# Editing a nanobody against a bacterial multidrug transporter

The target was a bacterial multidrug transporter, possibly a single domain of it.

Target sequence: MSEKTEKIVYISTNGGENPEKATLPFVLANAALAMDVEAVVALQGPAVTLAKGDCLKHVFAAGLPPLHELVESFLEQGGVLMVCVPCIKERQIDQADLIEGAVPMAAAKLTAEILSANATLVY

Starting nanobody (numbered sequentially, not by an antibody scheme): QVQLVESGGGLVQAGGSLRLSCAASGSNAIRQGAGWYRQAPGKQRELVAAIDSNDKIEYADSVKGRFTLSRDNAKNTVYLQMNSLKPEDTAVYYCNVGYRGRYWGQGTQVTVSS

Predicted structure:
Amino acid sequence: MSEKTEKIVYISTNGGENPEKATLPFVLANAALAMDVEAVVALQGPAVTLAKGDCLKHVFAAGLPPLHELVESFLEQGGVLMVCVPCIKERQIDQADLIEGAVPMAAAKLTAEILSANATLVY
Amino acid sequence: QVQLVESGGGLVQAGGSLRLSCAASGSNAIRQGAGWYRQAPGKQRELVAAIDSNDKIEYADSVKGRFTLSRDNAKNTVYLQMNSLKPEDTAVYYCNVGYRGRYWGQGTQVTVSS
Repeated sequence: MSEKTEKIVYISTNGGENPEKATLPFVLANAALAMDVEAVVALQGPAVTLAKGDCLKHVFAAGLPPLHELVESFLEQGGVLMVCVPCIKERQIDQADLIEGAVPMAAAKLTAEILSANATLVY
Repeated sequence: QVQLVESGGGLVQAGGSLRLSCAASGSNAIRQGAGWYRQAPGKQRELVAAIDSNDKIEYADSVKGRFTLSRDNAKNTVYLQMNSLKPEDTAVYYCNVGYRGRYWGQGTQVTVSS
């Protein structure tokens, strides 16, 4: 029916040190997916630590659902989780230790995502 | 909701070529992972080729060198170029897309006559 699918890019720059800011992009991204809007969450800077191993399971913000549940739902609905490769290299995080479904990216890929999106939000 | 549209199957003589396409709509699910499986009558479904979110591609030994998997993220489509087809390649080919292979296509018949 619709020939144009809208897309929102959520840029996350906070890891587990700021549970609320780490969680909010996924709250909104899940809402977008439920409305048939494409959602990309791009992890940059400290936020890339969220994608390492089991780190998601330890992030809780008062009044919000657990982060790991939101991320699982996001991925199951076809959301795209992008992880900054230079950022994980700087933090000595092995690409093999990233959660399943993580898509590697750097500045050029992120720029292309932003240019093709209807909106971009930074957290 | 992710929906998959498969195309490109059909009847071809041995030694011929076909190109399968699987277009996804509703999300960027192909970017999470994409591939093709096949099932011949009376046999179990088997992997043919798959590409993961890191662009790492895996092929079944029986198709290496003859089949080429590619993914076009801009068109949200995955392709399987099948060259040097053999009667043994006859099967229903299923597109499989998304996180942990969540989405399956309806299947497209490929028949290779000798």

All structures, and every verdict on whether an edit helped, hurt or left binding alone, came from computation rather than measurement.

## Q32E

The starting nanobody was the first baseline, the best design so far. It could not be placed reliably on the target, so its CDR1 residue Q32 had no known partners. Q32E was predicted to weaken binding and was dropped. The pose remained uncertain, leaving no contacts to explain why.

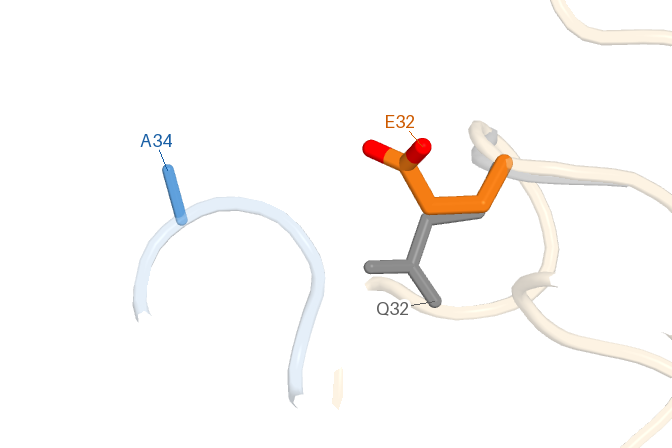
Q32E near target A34, with the old binder laid onto the new pose, the old side chain gray, the new one orange and target residues blue. Throughout, dashed lines are the polar contacts of just the one model drawn; the text goes by what most predictions agree on, which may be fewer bonds.

## Y103W

Binder Y103, in CDR3, likewise had no assignable contacts. Tryptophan here was predicted to strengthen binding, and this design became the baseline. A credible pose emerged, with W103 grazing target E76. The larger ring may have helped settle the loop, though so light a contact explained little.

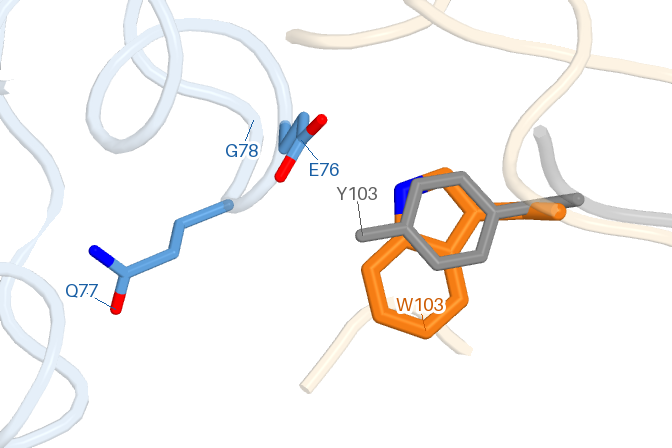
Y103W with target E76, Q77 and G78.

## R100P

In CDR3, binder R100 formed salt bridges with target E72 and E100. Proline was predicted to weaken binding greatly and was rejected. The pose became unreliable, probably because proline removed the positive charge and constrained the loop backbone.

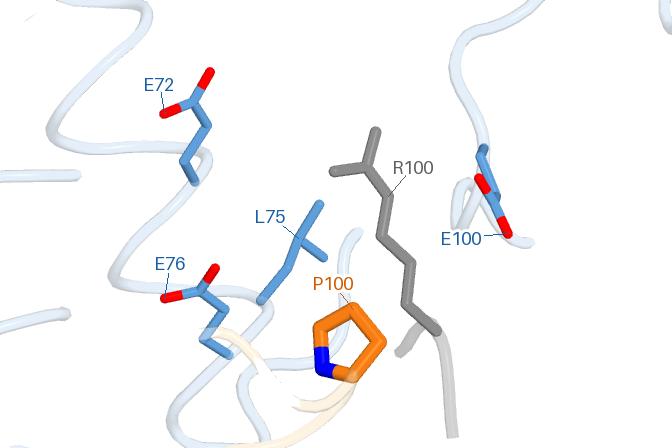
R100P with target E72, L75, E76 and E100.

## S53T

Binder S53, in CDR2, lay against target G101 and V103 and hydrogen-bonded to the backbone of target A102. S53T left predicted binding about the same, so serine stayed. Threonine kept those interactions and added packing against A102, while binder Y99 reached target G101. The retained hydroxyl apparently did the same job.

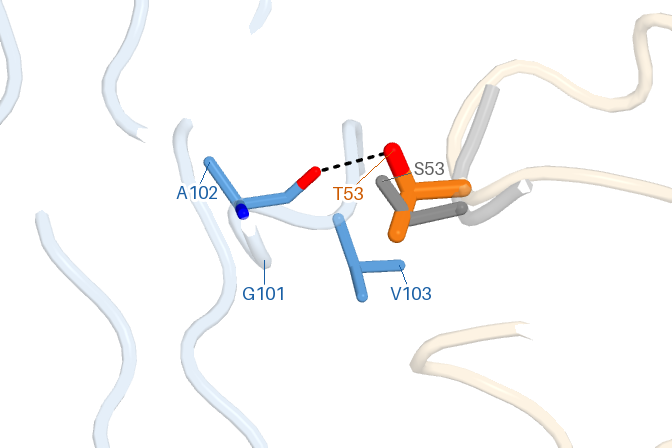
S53T with target G101, A102 and V103.

## S53D

Aspartate next replaced the same serine beside target G101 to V103. Binding was predicted to weaken sharply, and the edit was discarded. No dependable pose remained. A carboxylate cannot donate a hydrogen bond as a hydroxyl does, and its charge may have been unwelcome near target E100.

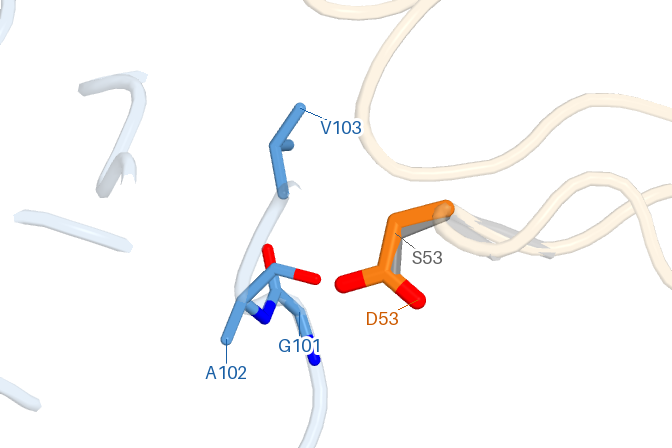
S53D laid onto the baseline pose, with target G101, A102 and V103.

## W103K

Binder W103, which only brushed target E76, was changed to lysine. This design was predicted to weaken binding and was set aside. Lysine found no lasting partner despite the nearby acid. Binder Y99 gained target G101, but binder Q32 lost its hold on target L75 and G78, suggesting that the ring had helped position other loops.

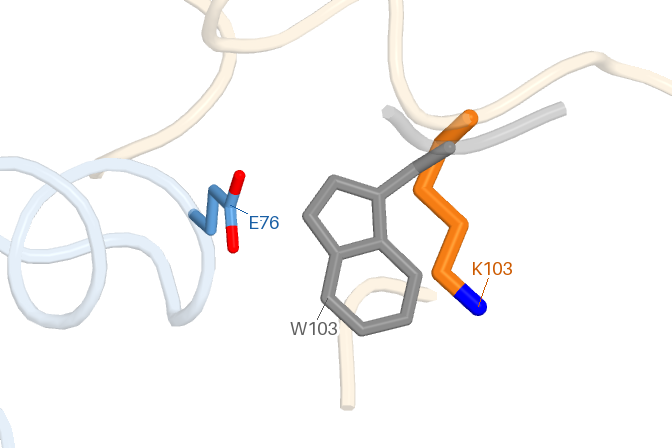
W103K with target E76.

## Q32N

Binder Q32 hydrogen-bonded to the backbone of target L75 and G79 and rested against G78. Shortening it to asparagine was predicted to weaken binding, so glutamine stayed. N32 kept only the bond to G79. Binder Y99 gained target G101, but packing loosened at binder S53, Y99 and R102. The shorter amide probably could not span both backbone sites.

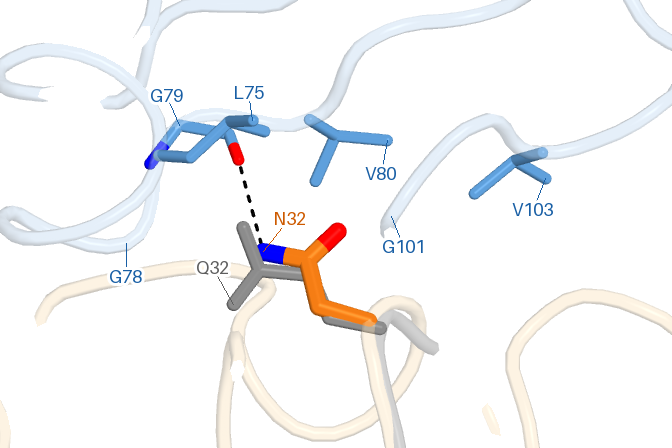
Q32N with target L75, G78 and G79.

## R31L

In CDR1, binder R31 formed a salt bridge with target E113 but sat close to the like charge of target K109. R31L was predicted to strengthen binding greatly and became the baseline. Leucine lightly touched target V80, M82, V103 and K109, while binder R102 left target E76. Removing repulsion and matching a largely nonpolar patch seemed to outweigh the lost salt bridge.

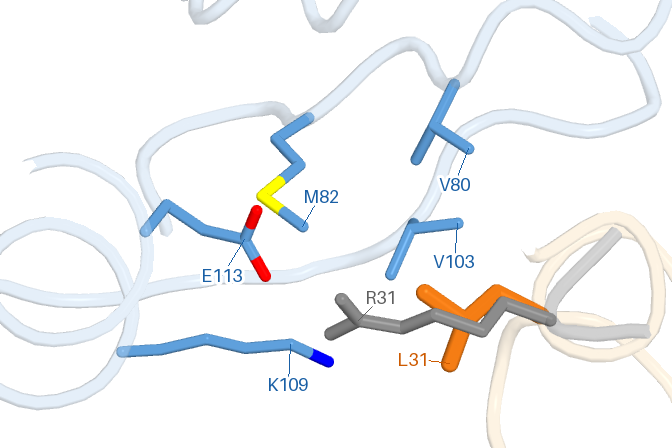
R31L with target V80, M82, V103, K109 and E113.

## Y99L

Binder Y99, in CDR3, hydrogen-bonded to target E72 and lay across E72, L75, E76 and E100. With leucine, binding was predicted to weaken substantially, and tyrosine was retained. L99 reached only L75 and E100, presumably because it lacked both the broad ring and the hydroxyl.

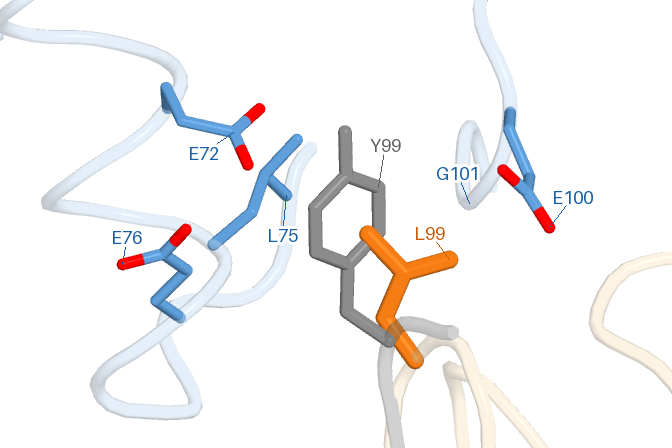
Y99L with target E72, L75, E76 and E100.

## L31Y and W103Q

Binder L31 skimmed the patch around target V80, and binder W103 now rested against target Q77 and G78. Together, L31Y and W103Q were predicted to weaken binding greatly, and neither was kept. The pose became uncertain. Crowding by tyrosine or loss of the tryptophan ring could have been responsible, but the effects were not separable.

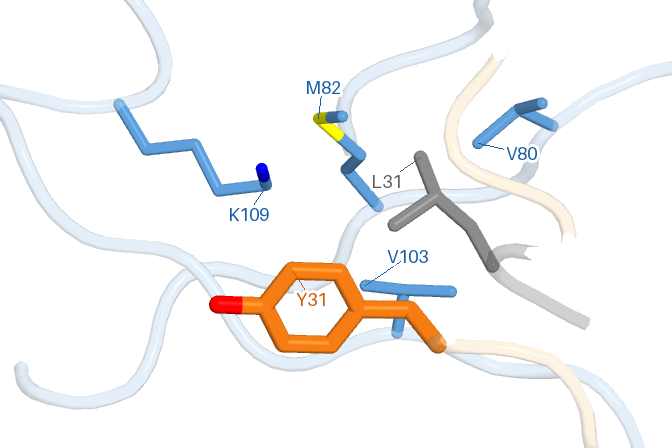
L31Y, from the paired edit, with target V80, M82, V103 and K109.

## S53E

Glutamate replaced binder S53, the hydrogen-bond partner of the target A102 backbone. The edit was predicted to weaken binding severely and was dropped. As with aspartate, the nanobody could not be placed with confidence. The site seemed to accept a small hydroxyl side chain but not an acid of either length.

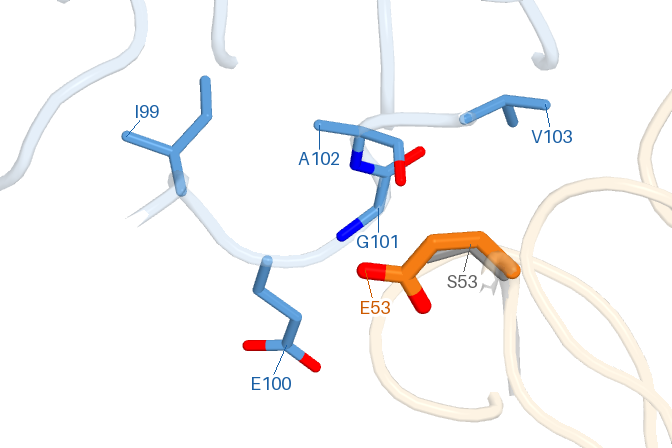
S53E laid onto the baseline pose, with target I99 through V103.

## L31N and W103H

This design changed binder L31, near target V80 and M82, and binder W103, against target Q77 and G78. The pair was predicted to weaken binding greatly, leaving the baseline unchanged. No trustworthy pose was found. Both edits reduced nonpolar surface, a plausible cause, though neither could be blamed alone.

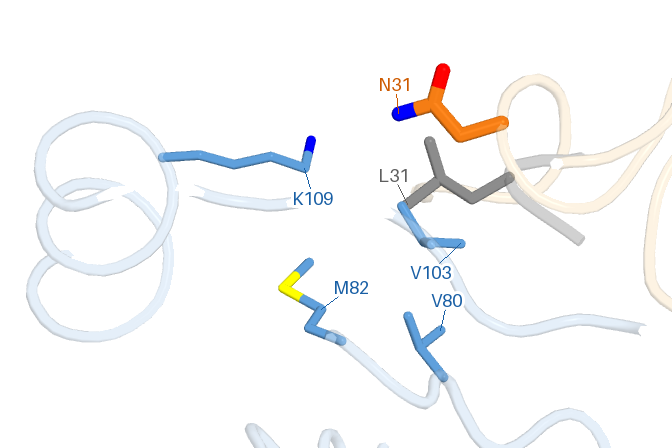
L31N, from the paired edit, with target V80, M82, V103 and K109.

## S27A

Binder S27, in CDR1, hydrogen-bonded to the backbone of target G78. Alanine was predicted to weaken binding and was not adopted. Its backbone bonded to target E38 instead, and binder Y99 gained target G101. However, binder Q32 lost target L75 and G78, and binder W103 lost target Q77. The hydroxyl may have helped keep these contacts aligned.

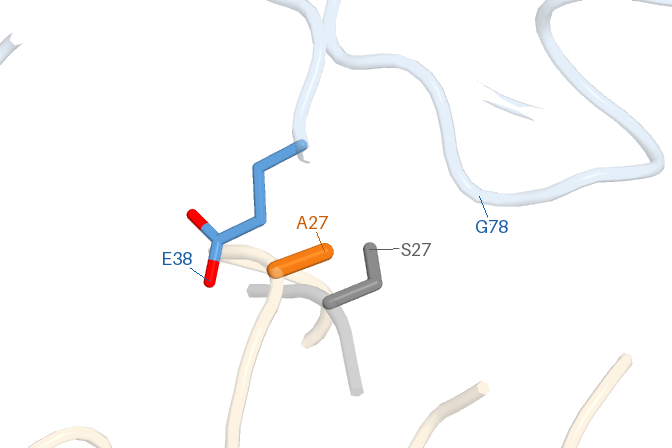
S27A with target E38 and G78.

## N54Y

In CDR2, binder N54 made only glancing contact with target Q95, A102 and P104. N54Y was predicted to weaken binding, so asparagine stayed. Tyrosine lay against Q95 and P104, and binder L31 and Y99 gained packing. Yet binder Q32 lost target L75 and G78, and binder S53 lost target G101. The bulky ring probably shifted the nanobody.

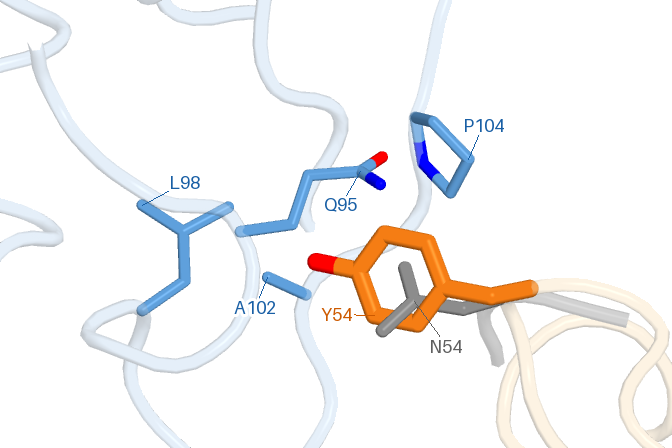
N54Y with target Q95, L98, A102 and P104.

## R100T

Binder R100, paired with target E72 and E100, was changed to threonine. Binding was predicted to weaken drastically, and arginine remained. The pose again became unreliable. Since threonine lacks proline's backbone constraint, losing the long, positive side chain was the likelier explanation for both results.

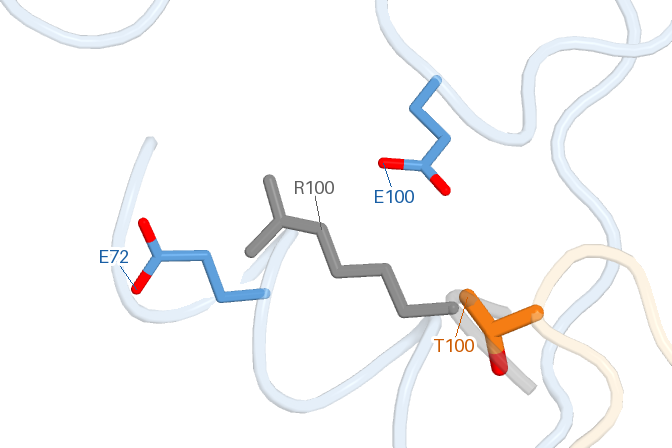
R100T with target E72 and E100.

## Q32R and Y99F

Binder Q32 bonded to the backbone of target L75 and G79, and binder Y99 to target E72. Combining Q32R with Y99F was predicted to weaken binding greatly, and both were discarded. No convincing pose survived. Arginine may have fitted poorly, and phenylalanine lacked the hydroxyl for E72, but their shares of the loss were unknown.

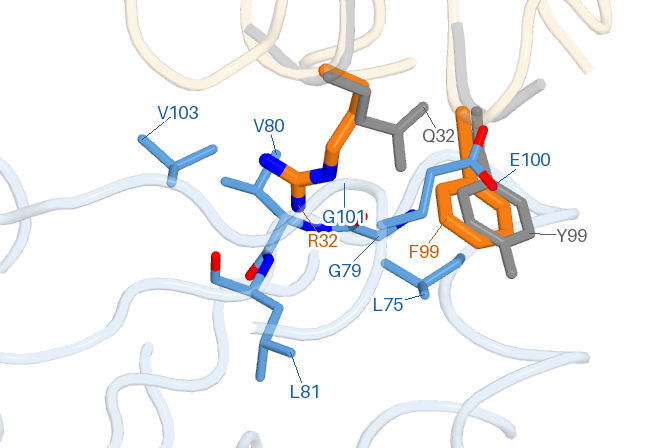
Q32R and Y99F laid onto the baseline pose, with target residues including L75, G79, E100 and G101.

## N28R

Binder N28, in CDR1, just reached target V80. Arginine here was predicted to strengthen binding and joined the baseline. R28 formed salt bridges with target E38 and E113, which apparently outweighed the nearby positive charge of target K7. Binder L31 settled against target V80 and binder N54 against target Q95, although binder S27 lost its bond to target G78.

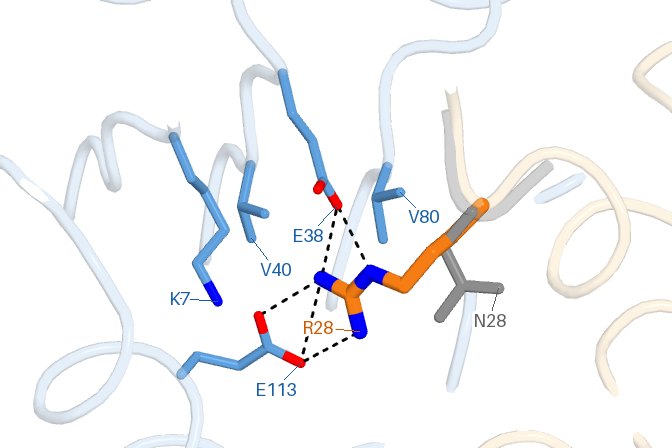
N28R with target K7, E38, V40, V80 and E113.

## G33R and N54L

Binder G33, in CDR1, had no persistent target contact, while binder N54 now touched and hydrogen-bonded to target Q95. G33R with N54L was predicted to strengthen binding, and both were kept. R33 also found no lasting partner. L54 lay against target Q95 and P104, and binder S27 regained its bond to target G78. Leucine may have supplied packing without tyrosine's bulk, but neither edit was tested alone.

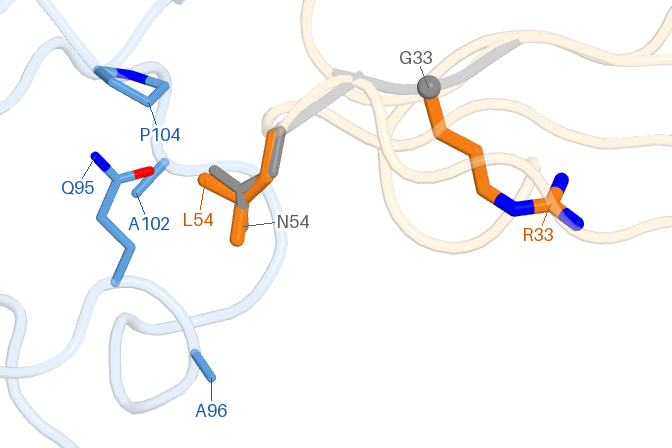
N54L and G33R with target Q95, A96, A102 and P104.

## The resulting design and the target's preferences

The best design carried N28R, R31L, G33R, N54L and Y103W. It had a confidently modelled interface and was predicted to bind far more strongly than the starting nanobody.

Final sequence: QVQLVESGGGLVQAGGSLRLSCAASGSRAILQRAGWYRQAPGKQRELVAAIDSLDKIEYADSVKGRFTLSRDNAKNTVYLQMNSLKPEDTAVYYCNVGYRGRWWGQGTQVTVSS

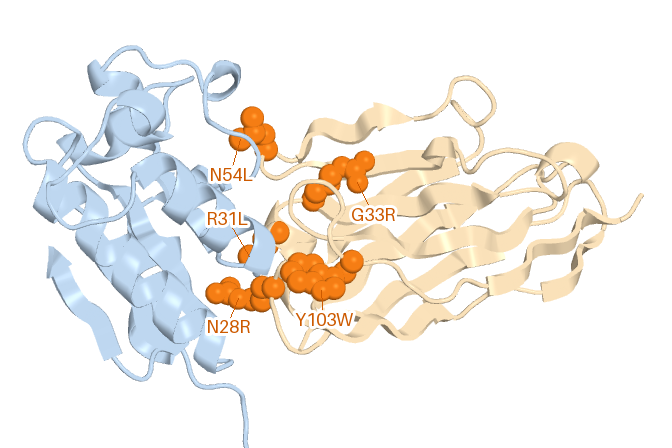
The whole final complex, with the target pale blue, the binder pale orange and side chains that differ from the start as orange spheres.

The predictions favored arginine where it could reach paired acids: binder R100 for target E72 and E100, and binder R28 for target E38 and E113. They favored rings in CDR3, with binder Y99 bonding to target E72 and covering L75 and E76, and binder W103 against target Q77 and G78.

Exposed target backbone suited neutral hydrogen-bonding side chains: binder S27 for target G78, binder Q32 for target L75 and G79, and serine or threonine at binder 53 for target A102. Leucine suited binder 31, beside target V80, and possibly binder 54, beside target Q95 and P104. Any role for binder R33 remained unresolved.

The predictions argued against acids at binder 32 or 53, a shorter amide at 32, arginine at 31 near target K109, and tyrosine at 54. They also disfavored giving up the hydroxyl at binder 27, the rings at 99 and 103, or the arginine at 100.